Mutating a minibinder against a putative Prevotella lipoprotein

The starting design is a 79-residue helical minibinder that rests its first and fourth helices against a putative lipoprotein from Prevotella.

Target: MKNLFLLAFVILLSCSNKEQNYISIEQTMSDNPISLALDNDTVKYMDIPLAFLMSKTSSKRVVLSSSTYLCASDYTCAPHAWDFNGALFFNVNGKIVRTSDIEGLREMDKQQRKVLVYIRYQCFTPEFQKIVKSSIKLPQKSGIVKIGSVQELKKNNKELIENLLKHDSICFSFDYKDDFNEYCVGYVYLPVSVK

Starting binder: MDKDKSRFFRDNIRFQKKHGLKLDDLSDEDKKAMGGRTPEEVLEMAEKSDDPEKQEKILEELLKVIIALMKIIAKKEQQ

Here is the predicted structure of the unmutated complex.
Amino acid sequence: MKNLFLLAFVILLSCSNKEQNYISIEQTMSDNPISLALDNDTVKYMDIPLAFLMSKTSSKRVVLSSSTYLCASDYTCAPHAWDFNGALFFNVNGKIVRTSDIEGLREMDKQQRKVLVYIRYQCFTPEFQKIVKSSIKLPQKSGIVKIGSVQELKKNNKELIENLLKHDSICFSFDYKDDFNEYCVGYVYLPVSVK
Amino acid sequence: MDKDKSRFFRDNIRFQKKHGLKLDDLSDEDKKAMGGRTPEEVLEMAEKSDDPEKQEKILEELLKVIIALMKIIAKKEQQ
């Protein structure tokens, strides 16, 4: 565990030196609801929204591309599952939309943008089923149920949300124009925290 | 194929190439899952498929390989 944490930290330092001249990324408070997909008494998956504030630090063109979530435990999360595909999400007039829904949405044309990423935890073991059910009051039904934000779970179910996100990290990719007006690809790694 | 999905895979393949990763860096199990193809070749197969279930299975295997290669990059950067 400590070695994975130190490794993630080293990767972040290596990947972000040059990129900080173009974009700055900080995790912020996530107040969008966590969703559970229920099949009667079974939790099929949990979608956790994480929020990031992205600040343009260059006058050059910067275009957001994708995210890759690195889960500390291989079997507890699949953040790149088929429904989200490493996509970036935005709040546009009160509606959450993904980058492919609107042409030009990936362009950093503002100084700052709040970006959402959805992390899907699936393939829950019986042990995780018990932990989730004992931690959260679930309705007896099938379908998608919203159970509160990361911020709300931090207050009410701290151990659960901390165990899900602990030691995780995320990598954002973006395109930028360098000092010679050539298109380049940049990468920014961040550790994930419970916010 | 979904544009966000295609972009995700292309971003990761490009990142791994930038770090000098090759198919031979994979475990024997991951190489077998690729069928002797590069990640780029597998992605092209998925993009050309007209069967959504077949496309999804191909991309599922590719995703496992991408995550494995990312972990190798993390180890190389530590050295």

On binder helix 1, Asp4 pairs with target Arg98, while Phe8, Asp11, Asn12 and Phe15 lie along the strands bearing target Ser65 to Thr68 and Tyr187. Helix 4 reaches target Leu70, His80 and Trp82. Every structure here is computed, and every effect reflects a model's assessment of the interface rather than a measurement. Each step mutates the parent sequence, the best design up to that point.

1. What does F8W/F15L/Q78N do? Prediction: affinity increases, and this becomes the parent sequence. The binder shifts, and Trp8 keeps phenylalanine's contact with target Gly86 while hydrogen bonding to the Ser67 backbone, which an indole NH allows. Leu15 retains target Tyr187 and trades Tyr189 for Thr68 and Cys171. Where Gln78 touched target Leu7, Asn78 hydrogen bonds to target Ser169 and the backbones of Leu70 and His167. Any of the three mutations could contribute.

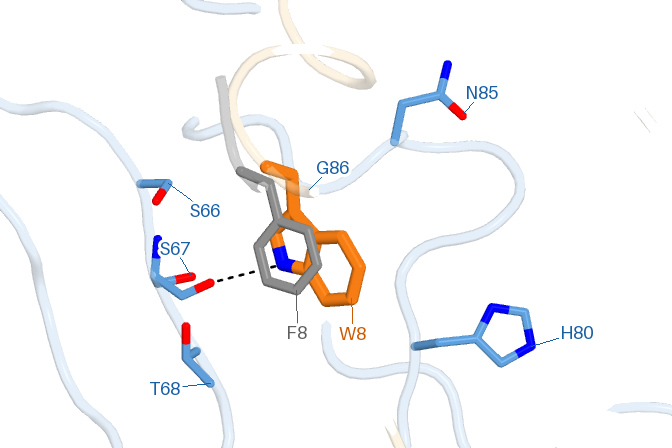
F8W near target Ser67, Thr68 and Gly86, with the old side chain gray, the new one orange and target residues blue. In every panel, a dashed line is a polar contact in that particular model; only those that persist from model to model count as bonds in the text.

2. How does E56F/A74M fare? Prediction: affinity decreases. Both positions keep their partners, target Trp82 and Leu70 respectively, but the binder moves, and its Asn12 and Leu15 no longer pack against target Thr68. Extra bulk on helix 4 may disturb the seating of helix 1.

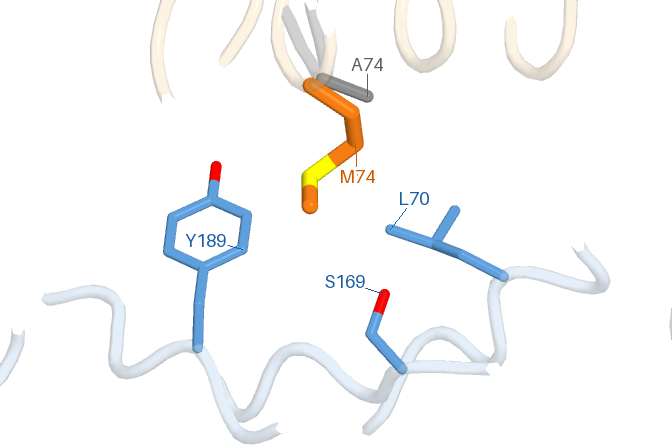
A74M near target Leu70, Ser169 and Tyr189, with the old binder overlaid on the new pose.

3. What follows from D4P/L63I/I73M? Prediction: affinity decreases sharply. The binder cannot be placed reliably, so its new contacts are unknown. In the parent, Asp4 forms a salt bridge with target Arg98 and hydrogen bonds to Thr99 and Ser100, while binder Leu63 and Ile73 touch target Trp82 and Leu70. Proline cannot supply those polar bonds, making it a plausible cause, though not an isolated one.

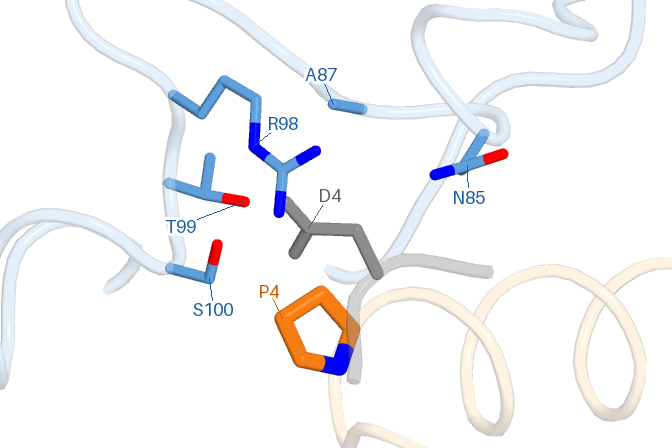
D4P overlaid on the earlier pose, near target Arg98, Thr99 and Ser100.

4. What is the effect of I67M? Prediction: affinity is essentially unchanged, and the parent stays. Ile67 rests on target His80, whereas methionine only grazes target Ala78. This suggests that the particular contact made here matters little.

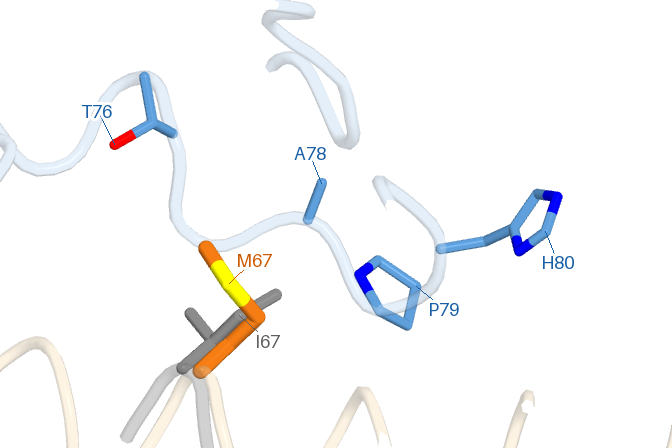
I67M beside target Ala78, Pro79 and His80.

5. What happens with L15F/D25E/E77L? Prediction: there is a large decrease in affinity. Phe15 keeps target Tyr187 but loses leucine's contacts with Thr68 and Cys171. Binder position 77 leaves target Leu70 and Tyr189 for Leu12, and position 25 has no lasting partner in either form. Lost packing on both helices may explain the result.

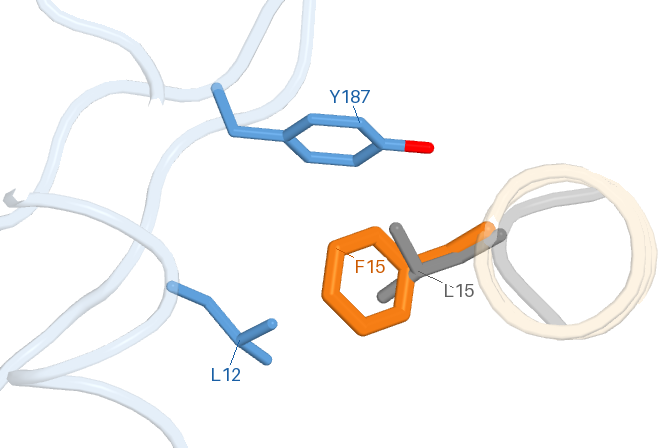
L15F near target Leu12 and Tyr187, with the old binder overlaid on the new pose.

6. How does R14K compare with the parent? Prediction: affinity decreases. Both side chains are positive and lie against target Val185, so local contacts do not explain the difference. The effect may be indirect, since binder Asn12 and Leu15 lose their packing against target Thr68.

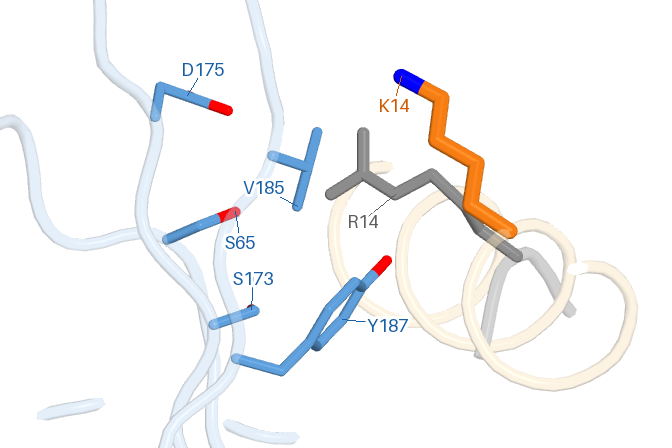
R14K near target Asp175, Val185 and Tyr187.

7. What comes of D4L/M34L? Prediction: affinity decreases steeply. No dependable arrangement of the complex emerges. Binder Met34 has no regular target contact in the parent, so suspicion falls on position 4. Leucine resembles aspartate in shape but offers neither a charge for target Arg98 nor side-chain hydrogen bonds for Thr99 and Ser100.

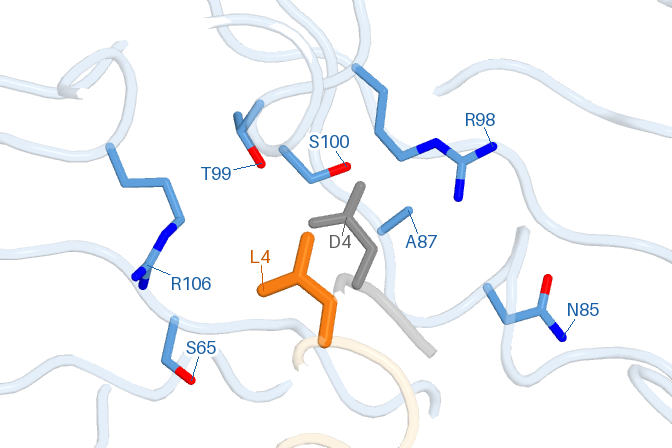
D4L near target Ala87, Arg98, Thr99 and Ser100.

8. What does M70N do? Prediction: affinity increases, and the mutation is carried forward. Met70 sits against target Thr68, while the shorter, polar Asn70 just brushes target Thr68 and Leu70. Nearby, binder Lys71 gains a hydrogen bond to the target Cys71 backbone, and binder Ala74 meets target Ala72. A smaller side chain may let helix 4 settle against this loop.

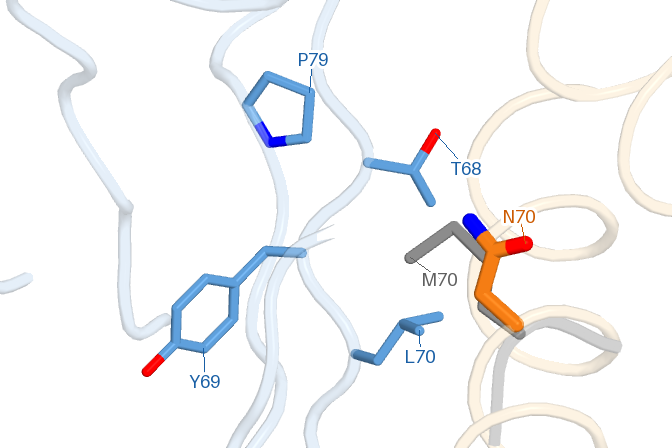
M70N beside target Thr68, Tyr69 and Leu70.

9. How does D4Q fare? Prediction: a large decrease in affinity follows. Gln4 makes only glancing contact with target Ser100, giving up aspartate's salt bridge to Arg98 and hydrogen bonds to Thr99 and Ser100. Binder Asp2 also loses its bridge to target Arg98. Glutamine is polar but longer and neutral, so this lone mutation suggests that the site needs aspartate's charge, its short reach, or both.

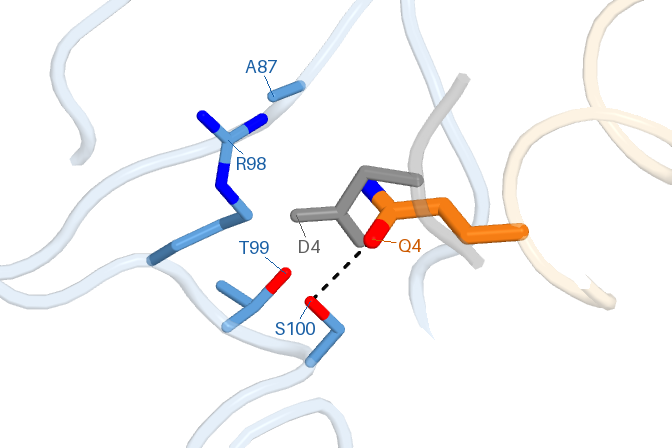
D4Q near target Arg98, Thr99 and Ser100.

10. What is the result of R7D/L15Y? Prediction: affinity decreases greatly. The binder's placement is too uncertain to assign new contacts. In the parent, Arg7 hydrogen bonds to target Thr99 and the Ser65 backbone, and Leu15 fits among target Thr68, Cys171 and Tyr187. Aspartate shortens one side chain and reverses its charge, while tyrosine may crowd the other site.

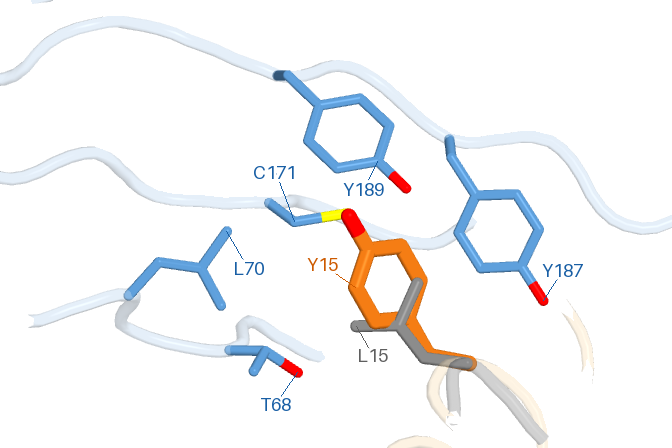
L15Y overlaid on the earlier pose, near target Thr68, Cys171 and Tyr187.

11. What about R7D alone? Prediction: affinity decreases. Asp7 turns a like-charge encounter with target Arg106 into a salt bridge, but arginine's bonds to target Ser65 and Thr99 disappear, as does the bond from binder Asp11 to target Ser173. Those losses apparently outweigh the better charge match. The decrease is milder than in step 10, suggesting that L15Y adds a cost there.

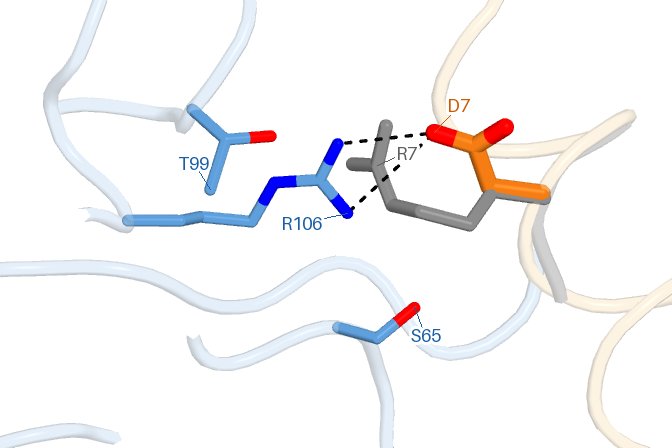
R7D beside target Ser65, Thr99 and Arg106.

12. What happens with N12P/K22E/I67Y? Prediction: affinity decreases markedly. Pro12 loses asparagine's hydrogen bond to target Thr68, position 67 moves from target Ala78 to Pro79, and position 22 remains without a steady partner. Binder Asp2 and Asp4 both lose their bridges to target Arg98. Proline may distort helix 1, although its effect is not separated from the others.

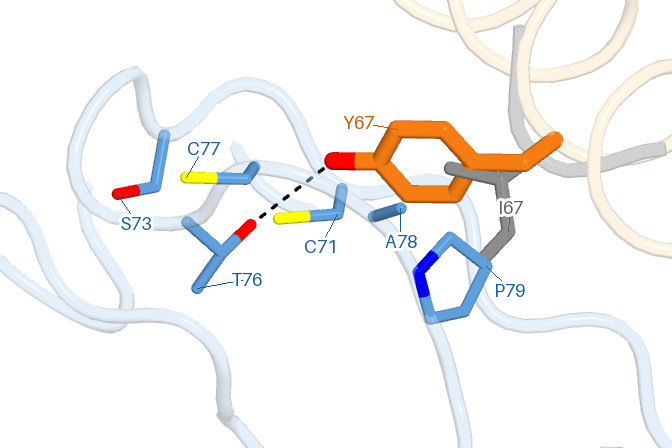
I67Y near target Thr76, Ala78 and Pro79.

13. How does L63A compare with the parent? Prediction: affinity holds about level, and the mutation is not kept. In this parent, Leu63 makes no persistent target contact, and neither does alanine, so trimming the side chain probably removes little from the interface.

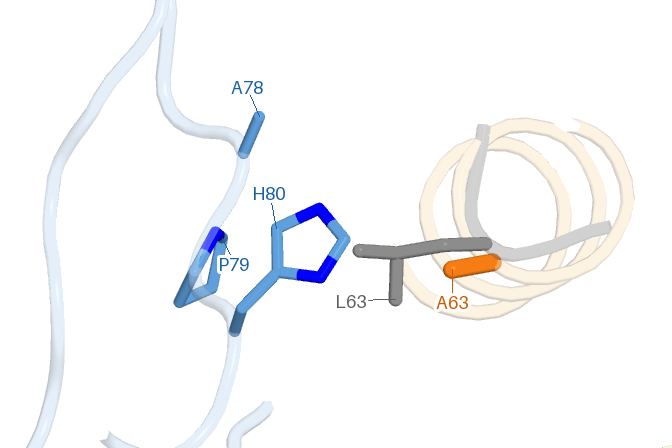
L63A with target Ala78, Pro79 and His80.

14. What follows from N12R/K75E? Prediction: affinity undergoes a large decrease. Arg12 preserves asparagine's bond to target Thr68 and adds bonds to Ser66 and the Ser67 backbone, but binder Trp8 loses its own bond to that backbone. Glu75 gives up lysine's contact with target Ala72, and binder Lys71 releases target Cys71. Arginine may compete with Trp8, glutamate may loosen helix 4, or both.

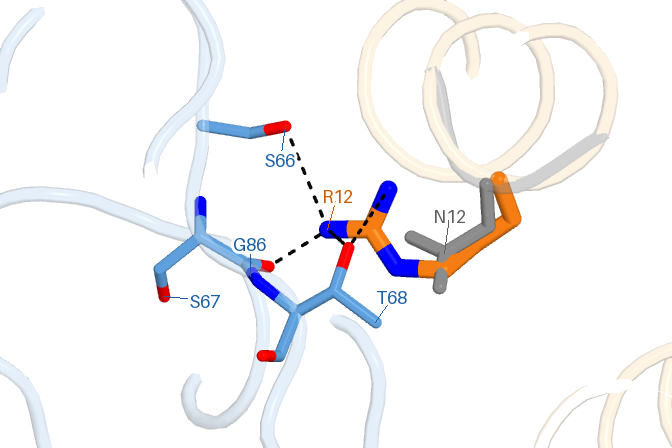
N12R beside target Ser66, Ser67 and Thr68.

15. What does S6R/L69F do? Prediction: affinity increases, and both mutations are kept. Neither position engages the target steadily before or after, so direct contacts offer no explanation. Elsewhere, binder Asp2 and Lys5 gain packing against target Asn85, and binder Leu59 against target Trp82, while some other contacts lapse. An indirect adjustment of the helices is possible.

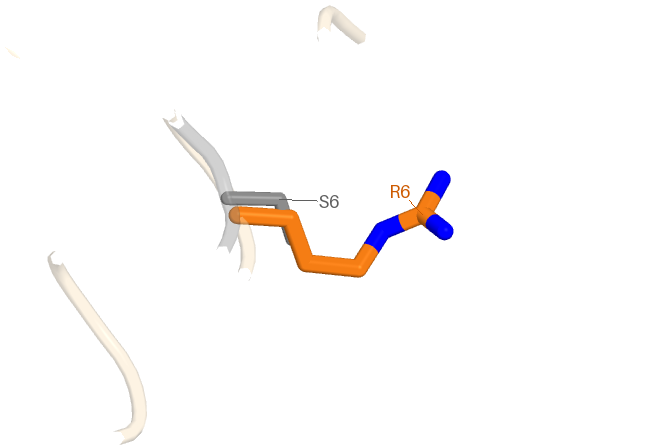
S6R on the binder, with no target residue near enough to be drawn.

The best design overall is the one from step 15. It carries S6R/F8W/F15L/L69F/M70N/Q78N, and has a confidently modelled interface and far higher predicted affinity than the start.

Final binder: MDKDKRRWFRDNIRLQKKHGLKLDDLSDEDKKAMGGRTPEEVLEMAEKSDDPEKQEKILEELLKVIIAFNKIIAKKENQ

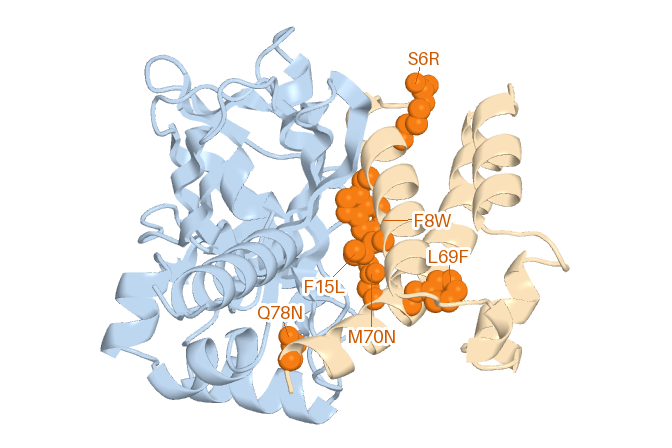
The whole final complex, with the target pale blue, the binder pale orange and side chains that differ from the start as orange spheres.

The predictions favor a binder whose first helix meets the target with well-placed polar groups. The clearest preference is for Asp4, a short acidic side chain facing target Arg98 and Ser100. Arginine is preferred to aspartate at binder position 7 and to lysine at 14. Binder Asp11 and Asn12 supply hydrogen bonds to the target's serine and threonine patch. Trp8, an aromatic hydrogen bond donor, and Leu15, a compact hydrophobic residue, are favored as a set with Asn78, whose amide suits the target's backbone and Ser169.

Along helix 4, the favored design packs Ile73, a small Ala74 and Glu77 around target Leu70, with asparagine in place of methionine at binder position 70. Positions 63 and 67 tolerate alanine and methionine, respectively. The predictions argue against replacing Asp4 and, less certainly because the mutations come in groups, against proline in helix 1, aromatics at 15, and the pairs E56F/A74M and N12R/K75E. They also caution against adding a salt bridge or hydrogen bond at the expense of those already in place.